# Minibinder variants against PilT

The target is the twitching motility protein PilT from Amygdalobacter.

Target sequence: MLKLIVGVKGSGKTSRLVDELNKQANGPERNIICIERGNRLDLLVNPRVRLIDINEYPVHSLEQLLSFIAGLNARDYDITDIFIDSICKVADIKIQEVNIKDFLEQLALLSNQTKTIITGIVTSDVADLDPSLKQYIE

Starting binder sequence: SPSPAEVDAEIRRVFEETLDANAGRSAYDQEFAVKEAAFELWKQFTVDHDYDLIHGMLKRVNAEVQAEQ

Co-folded model of the target and the binder:
């Protein structure tokens, strides 16, 4: 299942993601990864969560991010949850320069195939997103 | 709005109280309690302050308090 947290800069998206992430980390049998760019969440996030600083990897496109996530699941089938703060920042892209809809549909398919819940932040006004993406918004 | 100095002092007080309240618990439980406190402080102070400033203060003060253990 793909879930999106959507909002403009400063709308509390990171706070909502961290709140959800920490709540899920207390659940039994959860294996949680959070992907970020930089070390901005390290002091805020439950120690059971595995933080990945994407700066350590050559991810600079949506296609590379999708392959990276698929590689995580191929390596560790026990992953139950993946959080992304934020999709554009982690993929190192600008939303107006890419087909975010195609990526998110592929990510939803990957989420279903791997039985991994994926929660991603998209920094955008909801009104600017393709209406078909609203089915994923929390 | 609290000044940066007032924010710094409150962060320190909360981390010290958190460690005191969790003394005798496992290192994991203490770390979790500190991270929960840090998140609440981050939410509280990023209403009125730049989030990079607050994140940096949380990291610095946590390191200082841990070193005093």
């Amino acid at each position: 299942m793909l879930k999106l947290i959507v909002g403009v800069k400063g709308s509390g998206k990171t706070s909502r993601l961290v709140d959800e992430l920490n709540k899920q980390a207390n659940g039994p049998e959860r294996n949680i990864i959070c992907i970020e760019r930089g070390n901005r969440l390290d002091l805020l996030v439950n120690p059971r969560v595995r933080l990945i600083d994407i700066n350590e990897y050559p991810v600079h496109s949506l296609e590379q991010l999708l392959s990276f996530i698929a590689g995580l699941n191929a390596r560790d089938y026990d992953i139950t949850d993946i959080f992304i703060d934020s999709i554009c920042k982690v993929a190192d892209i600008k939303i107006q320069e890419v087909n975010i809809k195609d990526f998110l549909e592929q990510l939803a398919l990957l989420s279903n195939q791997t039985k991994t819940i994926i929660t991603g932040i998209v920094t955008s006004d909801v009104a600017d997103l393709d209406p078909s993406l609203k089915q994923y918004i929390e | 709005s609290p000044s940066p100095a007032e924010v710094d002092a409150e962060i320190r007080r909360v981390f010290e109280e958190t460690l005191d309240a969790n003394a005798g618990r496992s290192a994991y439980d203490q770390e979790f309690a500190v991270k929960e406190a840090a998140f609440e402080l981050w939410k509280q102070f990023t209403v009125d302050h730049d989030y990079d400033l607050i994140h940096g203060m949380l990291k610095r003060v946590n390191a200082e308090v841990q070193a005093e253990q």

All structures here are modelled, and each effect on binding is predicted by scoring them, not measured.

## 1. E31A

Glu31, in the binder's second helix, rests against target Pro47. With alanine there, the candidate is inferior by the score, and the starting design remains the parent. No reliable bound arrangement emerges, so lost coverage of Pro47 is only a possible explanation.

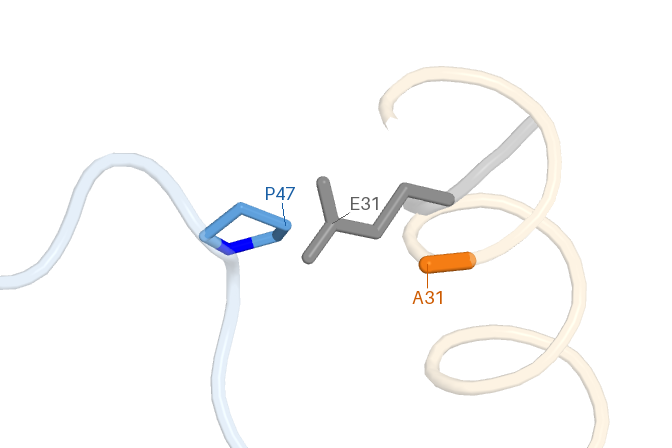
E31A beside target Pro47, with the old side chain gray, the new one orange and the target blue. Throughout, dashed lines are the polar contacts of just the one model drawn; the description keeps to bonds found in a majority of the models.

## 2. Y28S/Y51H

In helix 2, binder Tyr28 hydrogen-bonds to target Asn46 and lies against Pro47 and Arg48, while binder Tyr51 in helix 3 grazes target Arg40. The double mutation scores level with the parent and is not kept. Neither new residue holds a contact, and binder Phe32 leaves target Asn46. The tyrosines' contacts seem dispensable, unless the mutations offset each other.

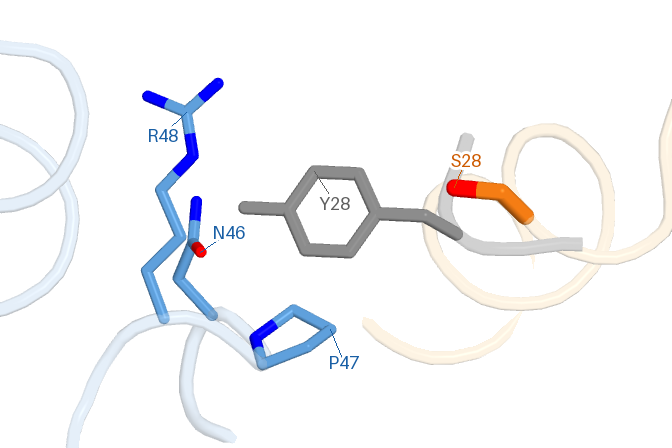
Y28S with target Asn46, Pro47 and Arg48.

## 3. W42F

Binder Trp42, in helix 2, covers target Thr14, Ser15 and Leu44. Phenylalanine leaves the score essentially unchanged, so the parent stays. The smaller ring reaches only Leu44, while binder Tyr28 loses target Arg48 and binder His55 its hydrogen bond to target Asp42. Gains may compensate: binder Asp52 forms a salt bridge with target Arg40, and binder Lys59 bonds to the target's Asn39 backbone.

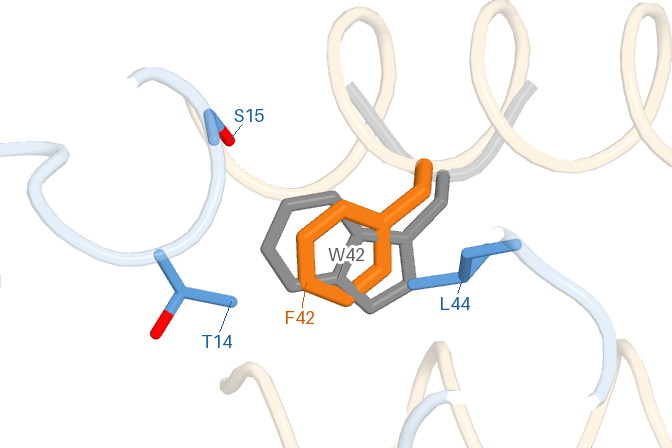
W42F with target Thr14, Ser15 and Leu44.

## 4. F39D

Binder Phe39, in helix 2, lies across Ser15, Val18 and Asp19 of a target helix. By the score, aspartate is inferior, and it is dropped. The candidate cannot be placed with confidence. Plausibly, a carboxylate is ill suited to nonpolar Val18 and repelled by Asp19.

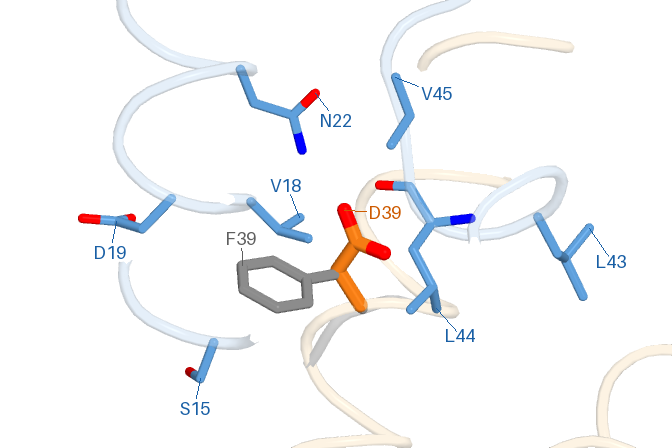
F39D laid onto the parent's pose, near target Ser15, Val18 and Asp19.

## 5. F39K

Lysine now replaces the same binder ring over target Ser15, Val18 and Asp19. This candidate is also inferior by the score and is set aside, its placement uncertain. Since neither charge serves, even one that could pair with Asp19, the position probably needs nonpolar bulk.

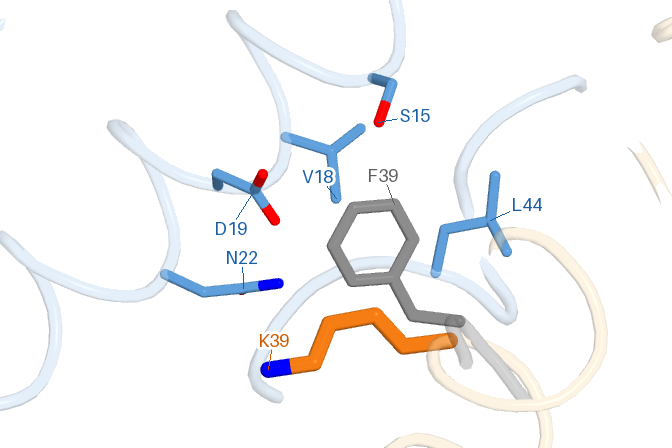
F39K near target Ser15, Val18 and Asp19.

## 6. K43L

Binder Lys43, in helix 2, only brushes target Ser15. Leucine proves inferior by the score, and lysine stays. The modelled complex is too uncertain to show why, though this peripheral position may prefer a long, polar side chain.

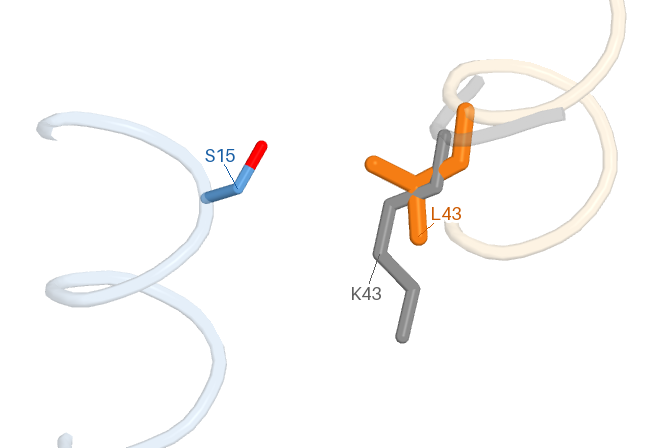
K43L beside target Ser15.

## 7. F32V

Binder Phe32, in helix 2, sits against the target loop residues Asn46 and Pro47. The valine candidate is far superior by the score and becomes the parent. Val32 touches Pro47 alone, and binder Ala38 loses contact with target Leu43. A compact side chain may let the helix settle more easily against the loop, but the contacts alone do not explain so large a gain.

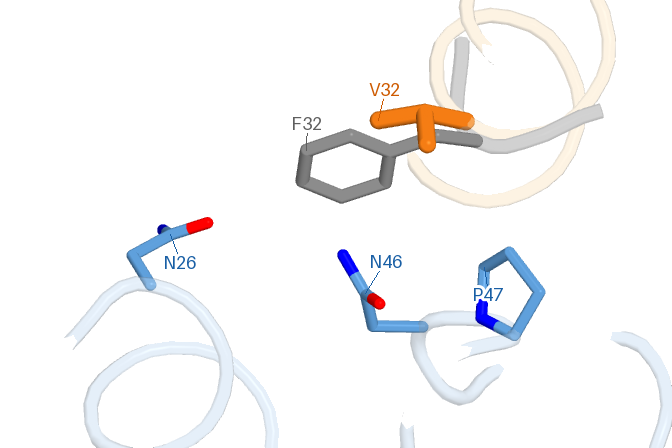
F32V with target Asn26, Asn46 and Pro47.

## 8. Y51E

In this parent, binder Tyr51 in helix 3 has no lasting contact with the target. Glutamate is superior by the score and is carried forward. Glu51 lightly touches target Thr14 and Arg40, binder Ala38 regains target Leu43, and binder Phe39 loses a contact with target Leu44. A negative charge near Arg40 is the likely benefit.

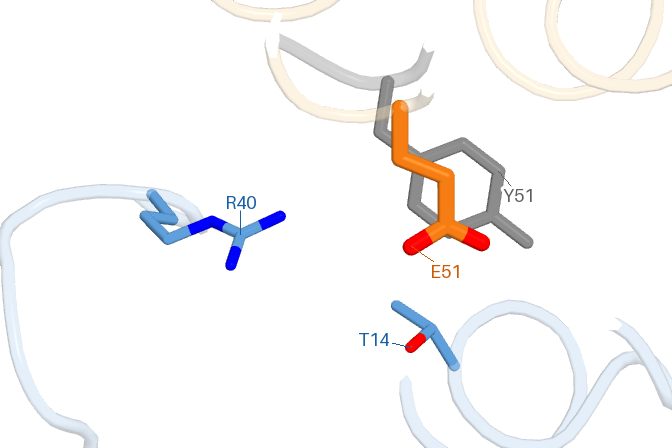
Y51E with target Thr14 and Arg40.

## 9. W42F

Binder Trp42 still spans target Thr14, Ser15 and Leu44, now with Val32 and Glu51 in the binder. The score does not clearly separate phenylalanine from tryptophan, and the parent is retained. Phe42 keeps Thr14 and Leu44 but loses Ser15, perhaps balanced by a new hydrogen bond from binder Lys59 to the target's Asn39 backbone.

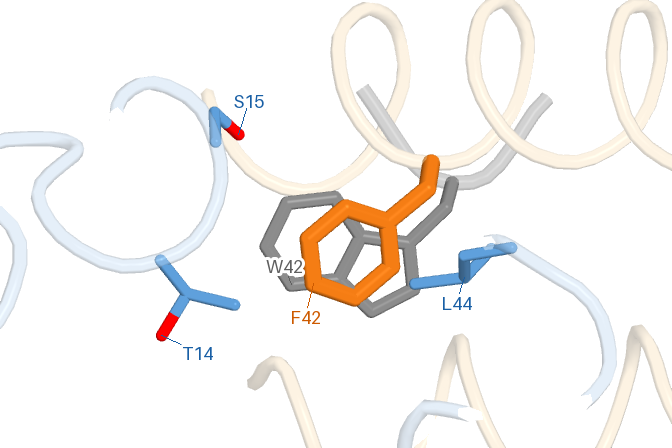
W42F near target Thr14, Ser15 and Leu44.

## 10. K59M

Binder Lys59, in helix 3, leans on target Leu43 in this parent. Methionine is comparable by the score and is not adopted. It makes the same contact, and binder Lys35 gains a salt bridge with target Asp42. A long aliphatic chain may suffice here, or the new bridge may cover for the missing charge.

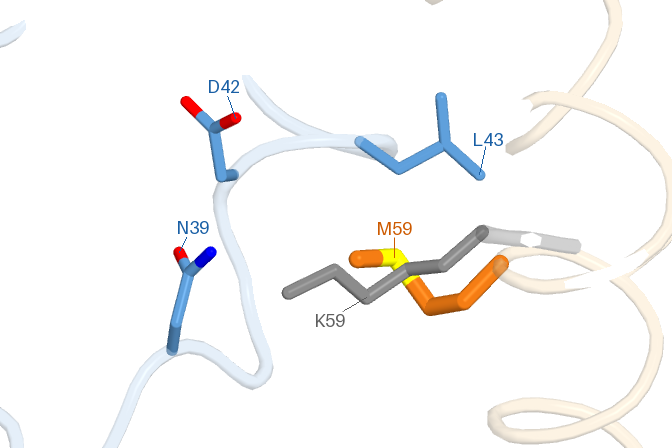
K59M with target Asn39, Asp42 and Leu43.

## 11. D52A/H55I

Both positions lie in binder helix 3. Asp52 forms a salt bridge with target Arg40, while His55 contacts that arginine and hydrogen-bonds to the target backbone at Asn39 and Arg40. Together the mutations are superior by the score, giving a new parent.

Ala52 has no stable contact, Ile55 meets target Leu44, and binder Lys59 takes up a bond to the target's Asn39 backbone. Nonpolar packing may be worth more than polar pairings that compete with water, although neither mutation can be credited separately.

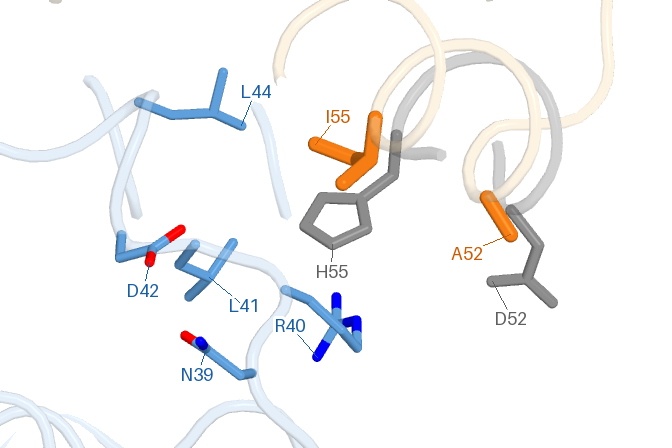
D52A/H55I near target Asn39, Arg40, Asp42 and Leu44.

## 12. K43A

Binder Lys43 now rests against target Ser15. Shortening it to alanine makes the candidate inferior by the score, so the parent stands. Ala43 only skims Ser15. Because leucine also fared worse, lysine's reach or charge probably matters, perhaps through attraction to nearby target Asp19.

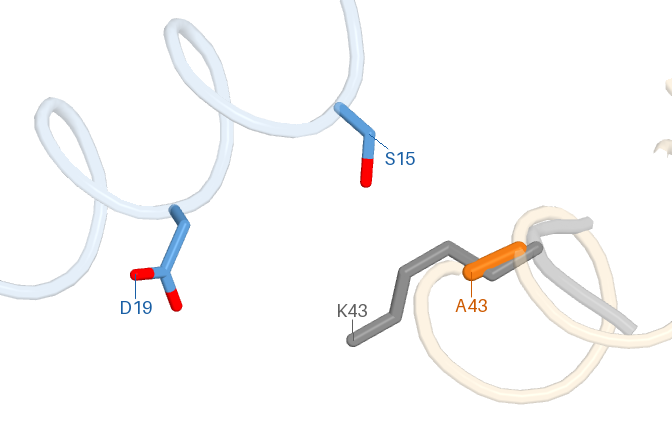
K43A with target Ser15 and Asp19.

## 13. W42F

With Ala52 and Ile55 in the binder, its Trp42 continues to cover target Thr14, Ser15 and Leu44. Here phenylalanine is superior by the score and joins the parent. Phe42 preserves those contacts, binder Glu51 gains a hydrogen bond to target Thr14, and binder Ile55 loses target Leu44. The same mutation was neutral in candidates 3 and 9, which suggests that the smaller ring helps only alongside the remodelled helix 3.

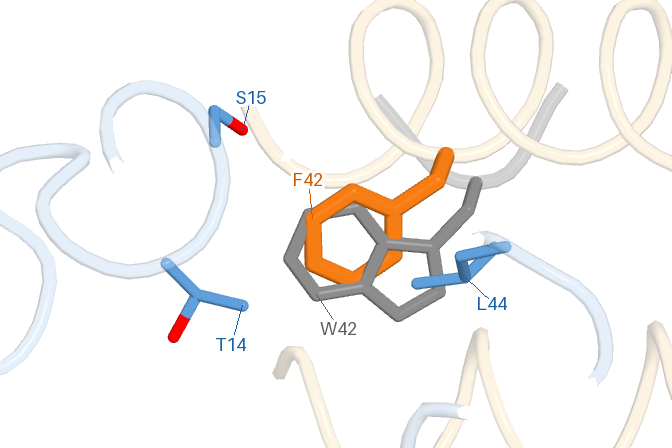
W42F beside target Thr14, Ser15 and Leu44.

## 14. E51Y/L58V

In helix 3, binder Glu51 hydrogen-bonds to target Thr14 and forms a salt bridge with Arg40, while binder Leu58 grazes target Leu43 and Leu44. By the score this pair is far inferior, and it is discarded.

Tyr51 holds no contact and Val58 brushes only Leu43. Binder Phe42 loses target Thr14, although binder Lys35 and Lys59 pick up target Asn46 and Leu43, respectively. Losing the glutamate's polar interactions is a likely cause, consistent with candidate 8, but L58V may contribute.

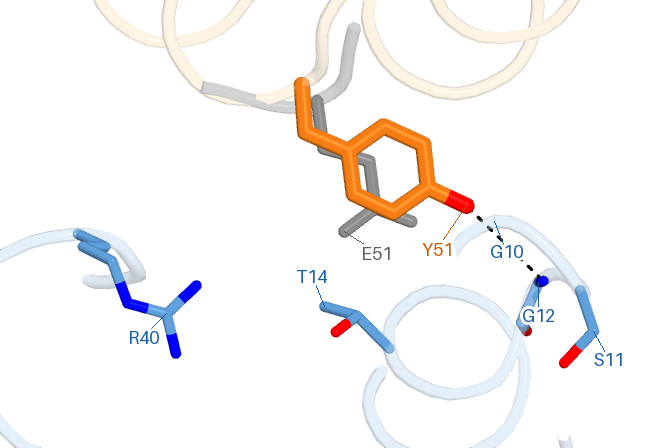
E51Y with target Gly10, Ser11, Gly12, Thr14 and Arg40.

## 15. K35Y/K43S

Binder Lys35, in helix 2, hydrogen-bonds to the target backbone at Asp42 and Val45 and lies along Leu43 and Pro47. Binder Lys43 just reaches target Ser15. Replacing both gives a candidate far inferior by the score, and the lysines are kept.

Tyr35 bonds to target Asn22 and contacts the stretch from Leu44 to Pro47, while Ser43 has no steady partner. Binder Phe39 loses target Ser15, and binder Phe42 loses target Thr14. Binder Glu51 trades its bond to target Thr14 for the Ser15 backbone, and binder Ile55 regains target Leu44. The bulky ring may shift the interface while sacrificing lysine's backbone bonds, but earlier changes at binder position 43 were also costly, so the blame cannot be assigned.

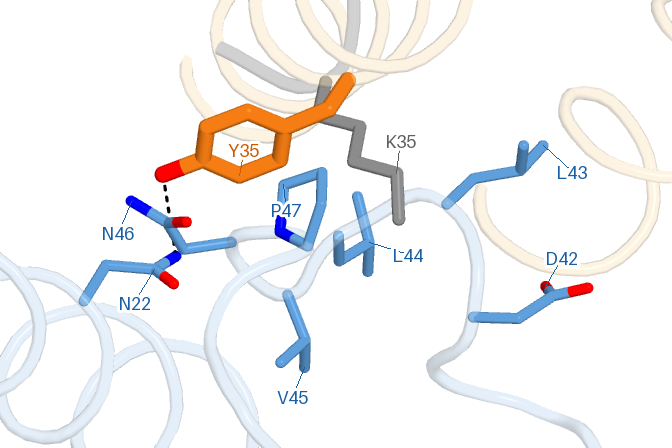
K35Y with target Asn22 and the segment from Asp42 to Pro47.

## 16. N22Y

The binder's own Asn22, in helix 1, makes no sustained target contact. Tyrosine scores about the same and is not carried forward. It likewise finds no partner, probably because the position lies away from the interface.

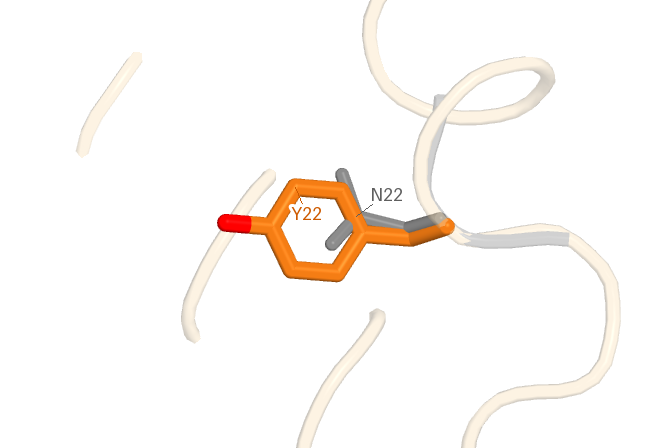
N22Y, with no target residue close enough to draw.

## 17. V7I/F39L

Binder Val7 in helix 1 has no regular target contact, whereas binder Phe39 covers target Ser15, Val18 and Asp19. The candidate is on a par with the parent by the score, and neither mutation is kept. Ile7 remains out of contact and Leu39 touches only Val18. Set beside the charged replacements, this suggests that nonpolar contact with Val18 is what counts, though F39L is not tested alone.

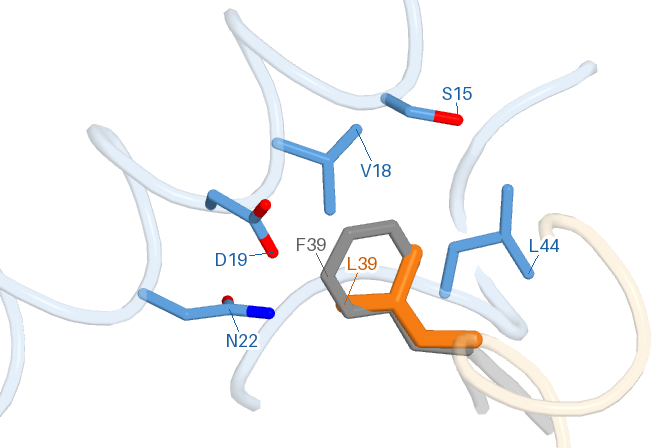
F39L near target Ser15, Val18 and Asp19.

## The final design and what the target favors

The best design is candidate 13, which carries F32V/W42F/Y51E/D52A/H55I. It is far superior to the start by the score, and its interface is predicted with confidence.

Final binder sequence: SPSPAEVDAEIRRVFEETLDANAGRSAYDQEVAVKEAAFELFKQFTVDHDEALIIGMLKRVNAEVQAEQ

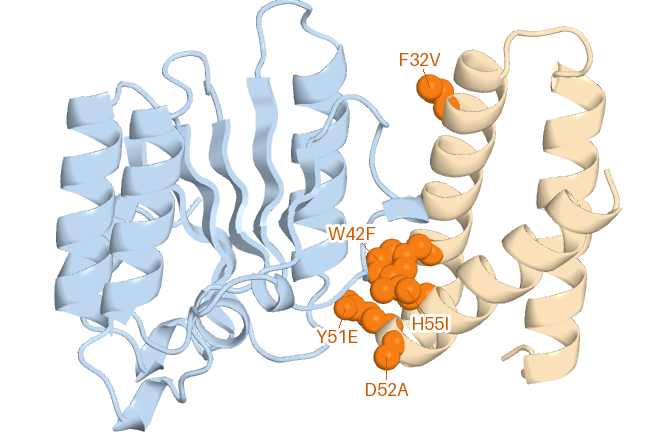
The final complex, with the target pale blue, the binder pale orange and side chains that differ from the start as orange spheres.

The predictions favor an interface carried by binder helices 2 and 3. On helix 2, Tyr28, Glu31 and Val32 gather around target Pro47. Compact valine is strongly preferred to phenylalanine at position 32, and glutamate to alanine at 31, while Tyr28 appears replaceable. Binder Lys35 donates hydrogen bonds to the target backbone at Asp42 and Val45. Binder position 39 suits a hydrophobic side chain against target Val18, and binder position 42 an aromatic ring over target Thr14, Ser15 and Leu44, with phenylalanine ahead only after D52A/H55I.

On helix 3, the predictions favor glutamate at 51, facing target Thr14 and Arg40, and the nonpolar combination of binder Ala52 and Ile55, the latter ending up against target Arg40. Binder Lys59 engages target Asn39 and Asp42, though methionine was tolerated in an earlier parent. Binder Ala38 and Asn62 contact target Leu43 but remain untested.

For predicted binding, the binder changes to avoid are a charge at 39, alanine at 31, leucine or alanine in place of Lys43, and especially the pairs E51Y/L58V and K35Y/K43S.